Substitutions in a nanobody modelled against an endoribonuclease L-PSP family protein

A helical glutamate stands out on the surface of the target, an endoribonuclease L-PSP family protein. In the starting complex it lies among arginines and leucines of the nanobody, beside a patch of small apolar residues. Structures and outcomes alike are computed rather than measured, with the effect of each substitution inferred from the predicted interface.

Target sequence: MSVQRIQTNDRLSGATIFSDLVFLSGQVPSDRSQDVAGQTAQVLEKIDALLTEAGSDRSRMLSAQIWLKDIEKDFAAMNAVWSEWLPAGCAPARATVEARLASADVLVEIMVIAVRKAA

Starting nanobody: QVQLVESGGGVVQPGRSLRLSCAASGFNDLPLREGWYRQAPGKQRELVASIRMLSGELNYADSVKGRFTISRDNSKNTMYLQMNSLKPEDTAVYYCARKTIDIYGKGKEEIYWGQGTQVTVSS

A model of the two together, with the target as the first chain:
């Protein structure tokens, strides 16, 4: 089995695929002038696009890692958007922690592992 | 500033159809959920149908399943309720509602309601 790669540049792939497992790189918002609810929505849209390109979807996520710049301030708003985005009964295993992110205006980053759809 | 405007209500005979529209304007927040509720005289307001805006998942009250269809035209920011096979029990004021979260402030959730449109099903 070979590794497939999606949206690859010199430093990373947007996603990698081995067998039926899909690994997404951590996704960050493009418009960072929005607060965490808006940034979360942007990140989830990027995750949708990558999952679709990899032959998966949001109902097939196995694991999610969420990093917040300020967990005390932002957990509730992030969670409201996340929860409305998820299909019923399809929540992945999830960890949410506070971290200093790569840019000061990034409030949220999300990395997921998913499984491909059956043919 | 923000508005939800229902239209399409009226008086119809049993077995006929109506299509309700809910046009949203002036919103700059993230919509999380939209739905139709109804309230008959002397009764509590009840959910008829809803859309989870970020997932597209639809939900229907048991009493309307198979007869009513909720949908959206995103280009017009308008939600619809197609009501087929109407029964006298469907007589009510129908309200659209939108749940949002602020993306330019403190992440506050809000629920907005339209003014309601009357649907009367009678012989």
């Amino acid at each position: 089995m070979s590794v497939q790669r999606i949206q690859t540049n010199d430093r990373l792939s947007g996603a990698t695929i081995f067998s039926d497992l899909v690994f997404l790189s951590g996704q960050v918002p493009s418009d960072r002038s929005q607060d965490v609810a808006g940034q979360t929505a942007q990140v989830l849209e990027k995750i949708d696009a990558l999952l679709t390109e990899a032959g998966s979807d949001r109902s097939r996520m196995l694991s999610a890692q969420i990093w917040l710049k300020d967990i005390e301030k932002d957990f509730a708003a992030m969670n409201a958007v996340w929860s409305e985005w998820l299909p019923a009964g399809c929540a992945p295993a999830r960890a949410t922690v506070e971290a200093r992110l790569a840019s000061a205006d990034v409030l949220v980053e999300i990395m997921v592992i998913a499984v491909r759809k059956a043919a | 500033q923000v508005q939800l405007v229902e239209s399409g209500g009226g008086v119809v005979q049993p077995g006929r159809s109506l299509r309700l529209s809910c046009a949203a304007s002036g919103f700059n927040d993230l919509p999380l959920r939209e739905g139709w509720y109804r309230q008959a005289p002397g009764k509590q307001r009840e959910l008829v149908a809803s859309i989870r805006m970020l997932s597209g998942e639809l939900n229907y009250a048991d009493s309307v399943k198979g007869r009513f269809t909720i949908s959206r035209d995103n280009s017009k920011n308008t939600m619809y309720l197609q009501m087929n096979s109407l029964k006298p029990e469907d007589t009510a004021v129908y309200y659209c509602a939108r749940k949002t979260i602020d993306i330019y402030g403190k992440g506050k959730e809000e629920i907005y309601w339209g003014q309601g449109t009357q649907v009367t099903v009678s012989s």

Numbering is sequential along each chain and follows no antibody scheme. Every substitution is made in the binder, and each step is compared with the parent, the best design up to that point.

Step 1. The substitutions p.Leu54Gln and p.Ile103Tyr alter CDR2 and CDR3. Leu54 lies against target Val81, Glu84 and Trp85, with its backbone hydrogen-bonded to Arg58. Ile103 covers target Ala37 and Gly38 and pairs backbones with Asp35. There is reason to expect that the pair makes binding weaker. No reliable pose emerges, although added polarity at either apolar contact could be responsible.

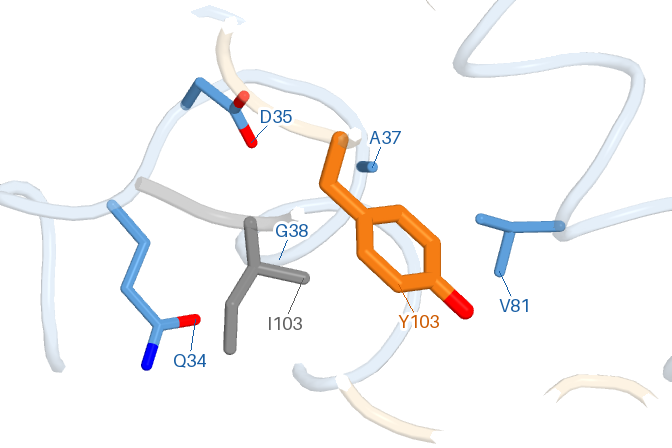
Substitution p.Ile103Tyr on the parent's pose near target Asp35, Ala37 and Gly38, with the old side chain gray, the new one orange and the target blue. In every panel, a dashed line is a polar contact in that particular model; a bond that most other predictions lack is treated as absent in the text.

Step 2. Here p.Arg33Asn replaces a CDR1 arginine salt-bridged to target Glu84, and p.Ser55Tyr a CDR2 serine that grazes target Arg58 and Glu84 to Leu86. The combination makes for a worse predicted binder. Its contacts are uncertain, and either the lost charge or the added bulk may account for the decline.

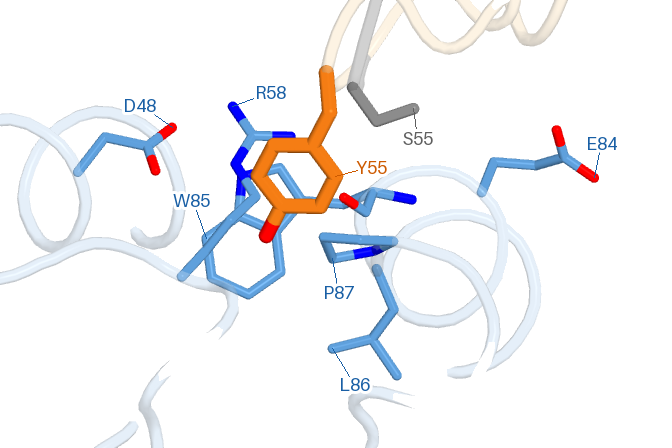
Substitution p.Ser55Tyr on the parent's pose, beside target Arg58, Glu84 and Trp85.

Step 3. In CDR3, p.Ile101Phe accompanies p.Gly105Asp. Ile101 rests on target Ala37, Ala77 and Val81, while the Gly105 backbone hydrogen-bonds to target Asp35. This variant is predicted to bind less tightly than the parent. It cannot be placed reliably, but the ring may crowd the helices, or the new carboxylate may repel Asp35.

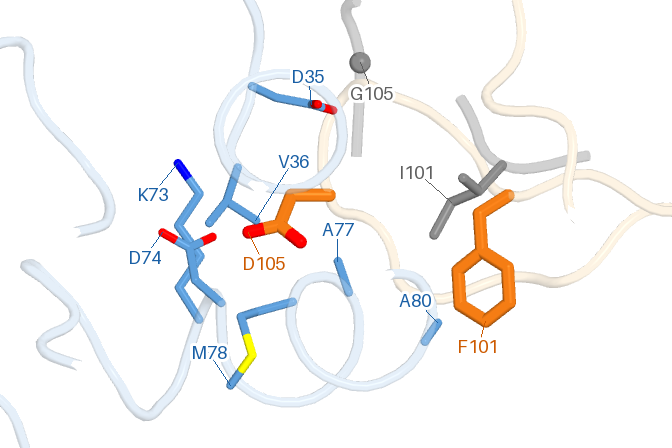
Substitutions p.Ile101Phe and p.Gly105Asp on the parent's pose, near target Asp35, Ala77 and Ala80.

Step 4. The salt bridge to target Glu84 is revisited by p.Arg33Lys, together with p.Glu57Met at a CDR2 position that skims target Pro87 and Ala88. This form is expected to grip the target less tightly. Its geometry is unresolved. Lysine keeps the charge but lacks arginine's broad hydrogen-bonding group, though the loss of Glu57 could equally be the cause.

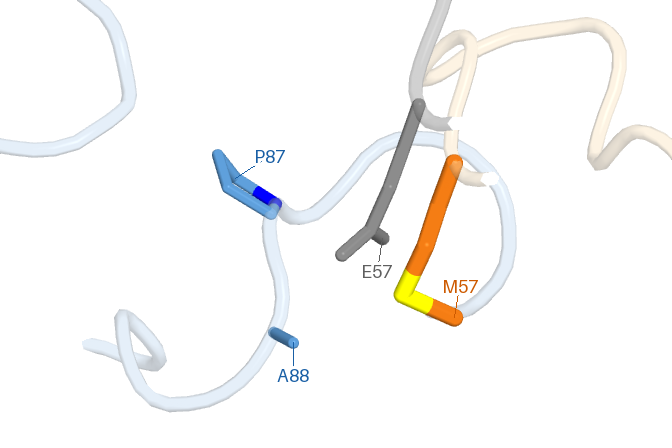
Substitution p.Glu57Met beside target Pro87 and Ala88.

Step 5. On its own, p.Arg52Lys changes the CDR2 arginine that forms a salt bridge with target Glu84 and hydrogen-bonds to the Ser83 backbone. There is reason to expect binding that is neither appreciably stronger nor weaker, and the parent is retained. A positive charge may suffice here, but no dependable pose confirms that the bridge survives.

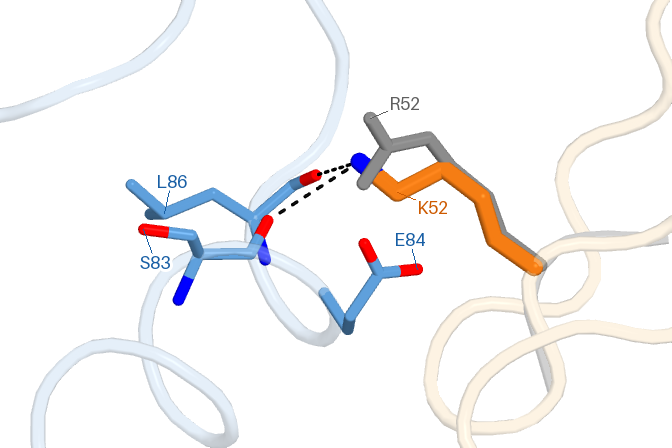
Substitution p.Arg52Lys with target Ser83, Glu84 and Leu86.

Step 6. With p.Arg52Ile, the same partner of target Ser83 and Glu84 becomes branched and apolar. In the prediction this makes for a worse binder. The new contacts are unknown, yet the contrast with lysine suggests that the position needs a long, positive side chain to reach Glu84.

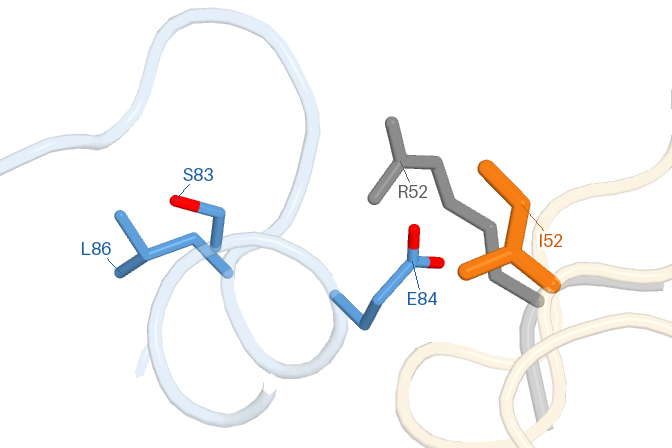
Substitution p.Arg52Ile with target Ser83, Glu84 and Leu86.

Step 7. The substitution p.Leu32Tyr enlarges a CDR1 residue lying against target Glu84, while p.Glu57Val removes the carboxylate near target Pro87 and Ala88. The variant is computed to bind less tightly than the parent, which is still the starting design. Without a trustworthy pose, crowding by tyrosine and lost polarity at position 57 both remain plausible.

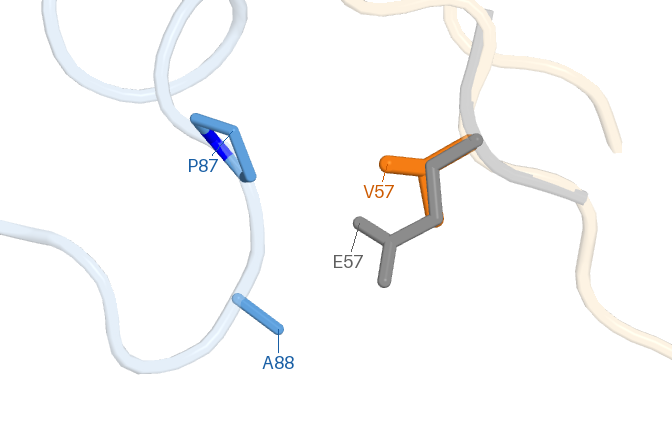
Substitution p.Glu57Val on the parent's pose, beside target Pro87 and Ala88.

Step 8. In CDR3, p.Gly107Ser adds a small side chain where the backbone hydrogen-bonds to target Asp35. The serine form is predicted to grip more tightly and becomes the parent. The same hydrogen bond persists, so the contacts do not explain the gain. Serine, being less flexible than glycine, may steady the loop.

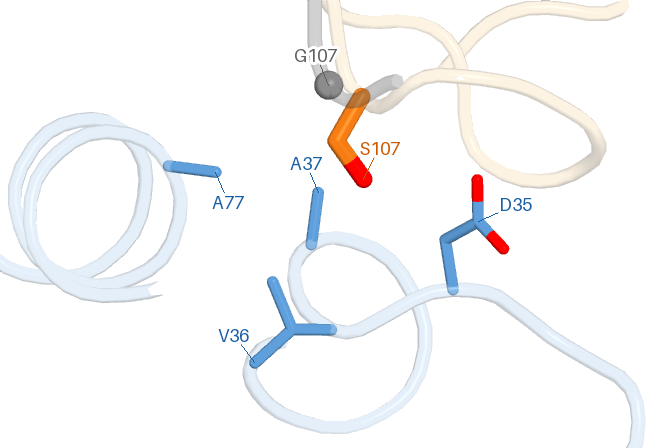
Substitution p.Gly107Ser near target Asp35, Val36 and Ala37.

Step 9. Next, p.Leu54Pro replaces the leucine that meets target Val81, Glu84 and Trp85 and, through its backbone, Arg58. There is reason to expect much weaker binding. No convincing complex is obtained. Proline offers less apolar reach and constrains the backbone, and the result, like the earlier glutamine variant, is consistent with a need for leucine's hydrophobic fit.

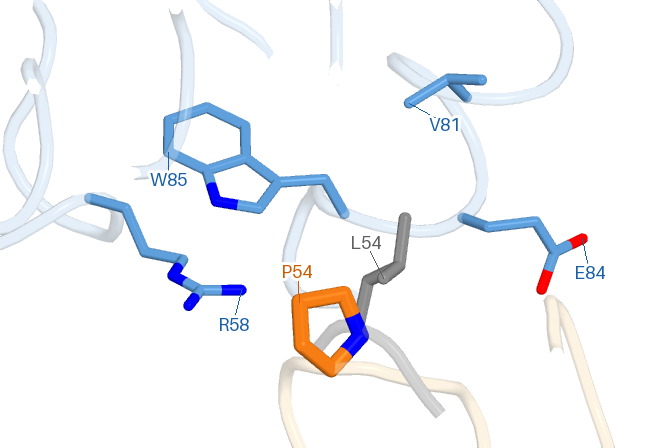
Substitution p.Leu54Pro on the parent's pose, among target Arg58, Val81, Glu84 and Trp85.

Step 10. This step joins p.Leu30Thr with p.Glu57Gln. Leu30 in CDR1 sits against target Ala41 and Val81, while Glu57 in the current parent touches target Ala88 and hydrogen-bonds to its backbone. The pair makes for a far worse predicted binder. Its placement is uncertain. Threonine may cover the apolar patch poorly, but its effect cannot be separated from neutralising position 57.

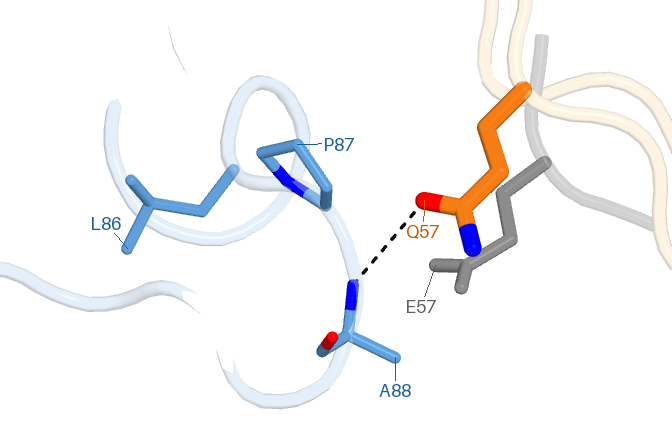
Substitution p.Glu57Gln beside target Leu86, Pro87 and Ala88.

Step 11. The substitution p.Glu57Asp shortens that partner of target Ala88, and p.Lys106Pro alters a CDR3 residue in marginal contact with target Asp35. The variant is modelled as binding more tightly than the parent, and both substitutions are carried forward. Asp57 keeps the hydrogen bond to Ala88 without the packing, and Pro106 stays peripheral. Elsewhere, binder Ser55 settles against target Trp85 and binder Ser107 against target Ala37. Target Asp35 loses its bond to binder Gly105 but is also relieved of the nearby like charge of binder Asp102. The loops may therefore seat better, although neither substitution can be credited alone.

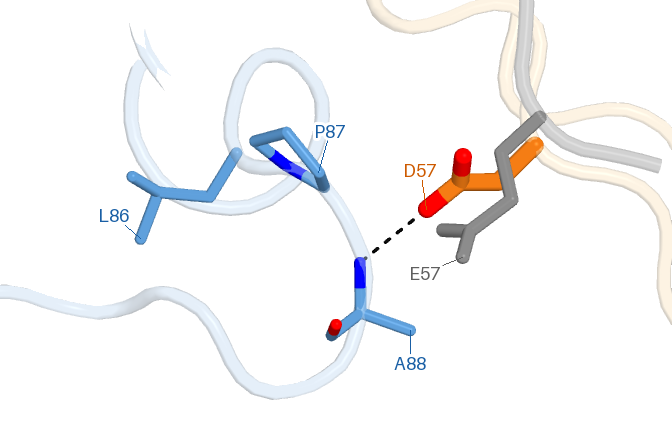
Substitution p.Glu57Asp beside target Leu86, Pro87 and Ala88.

Step 12. Both p.Ser55Thr and p.Ser107His enlarge serines. Ser55 pairs backbones with target Glu84 and touches Trp85. Ser107 now hydrogen-bonds to target Asp35 and to the backbone of Ala37, against which it also rests. This form is expected to grip far less tightly. No reliable pose is available, but one or both sites may lack room for a larger residue.

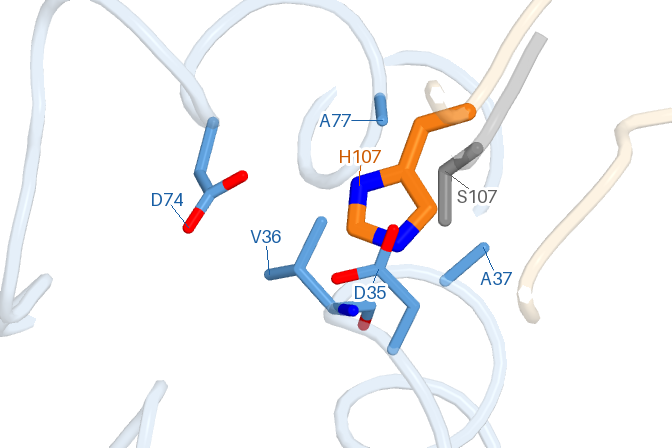
Substitution p.Ser107His on the parent's pose, near target Asp35, Ala37 and Ala77.

Step 13. In CDR3, p.Ile101Trp and p.Glu109Tyr introduce aromatic rings. In this parent, Ile101 contacts target Ala37 and Ala77, and Glu109 contacts target Ala80. There is reason to expect that binding becomes much weaker. The new contacts are undetermined. Together with the phenylalanine variant, this hints that position 101 accommodates rings poorly, though neither ring is tested alone.

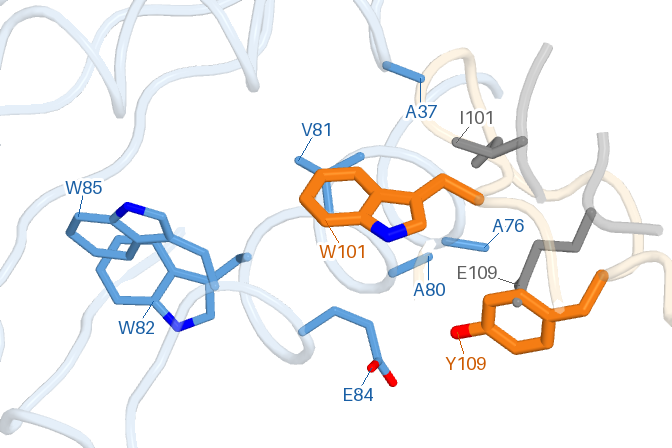
Substitutions p.Ile101Trp and p.Glu109Tyr on the parent's pose, near target Ala37, Ala80 and Val81.

Step 14. The single substitution p.Leu32Lys places a charge where leucine now lies against target Val81 and Glu84. It makes for a far worse binder in the prediction. Although no pose is secure, any attraction to Glu84 appears not to compensate for the lost aliphatic packing, a reading compatible with the tyrosine variant.

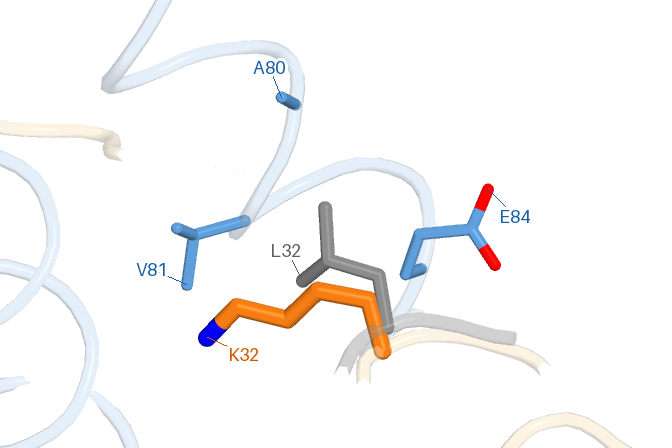
Substitution p.Leu32Lys on the parent's pose, beside target Ala80, Val81 and Glu84.

Step 15. Within CDR3, p.Asp102Gly removes a side chain at a position that only brushes target Ala37, and p.Glu110Tyr changes a residue with no consistent target contact. The variant is predicted to bind more tightly than the parent, and both substitutions are kept. Gly102 still only brushes Ala37 and Tyr110 gains no stable partner, so direct contacts offer no explanation. Reduced negative charge may suit this acidic site, or the loop's preferred shape may change.

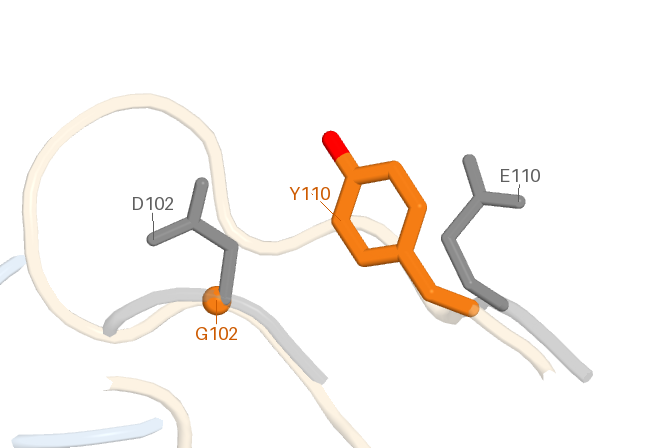
Substitutions p.Asp102Gly and p.Glu110Tyr, with no target residue close enough to be drawn.

The best design of the series carries p.Glu57Asp, p.Asp102Gly, p.Lys106Pro, p.Gly107Ser and p.Glu110Tyr. It ranks far above the start, and its interface is predicted with moderate confidence.

Final nanobody: QVQLVESGGGVVQPGRSLRLSCAASGFNDLPLREGWYRQAPGKQRELVASIRMLSGDLNYADSVKGRFTISRDNSKNTMYLQMNSLKPEDTAVYYCARKTIGIYGPSKEYIYWGQGTQVTVSS

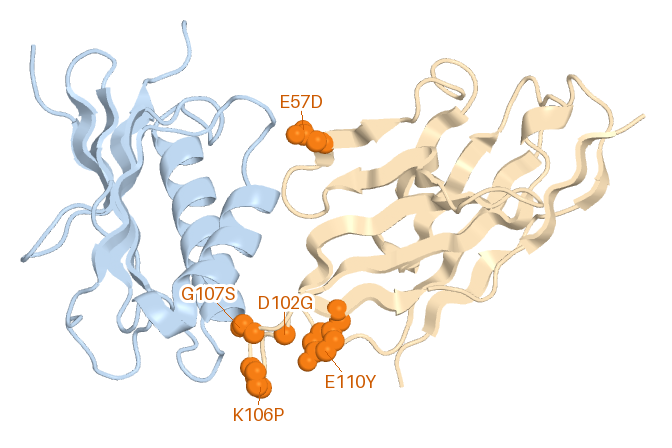
The whole final complex, with the target pale blue, the binder pale orange and side chains that differ from the start as orange spheres.

The predictions favor a binder that meets target Glu84 with positive charge, using arginine at position 33 and arginine or lysine at 52. Around target Val81 they favor medium-sized aliphatic side chains, supplied by binder Leu30, Leu32, Leu54 and Ile101. At one edge, binder Ile103, Tyr104 and Ser107 hold the target segment from Gln34 to Gly38 through packing and hydrogen bonds, with serine preferred to glycine at 107. At the other, a small Ser55 and an acidic Asp57 engage the target backbone at Glu84 and Ala88.

The clearest choices to avoid in the binder are lysine at 32, isoleucine at 52 and proline at 54. Less certainly, because the evidence comes from paired substitutions, the predictions disfavor aromatic rings at 32 and 101, residues larger than serine at 55 and 107, and loss of the acid at 57, while favoring a less acidic CDR3.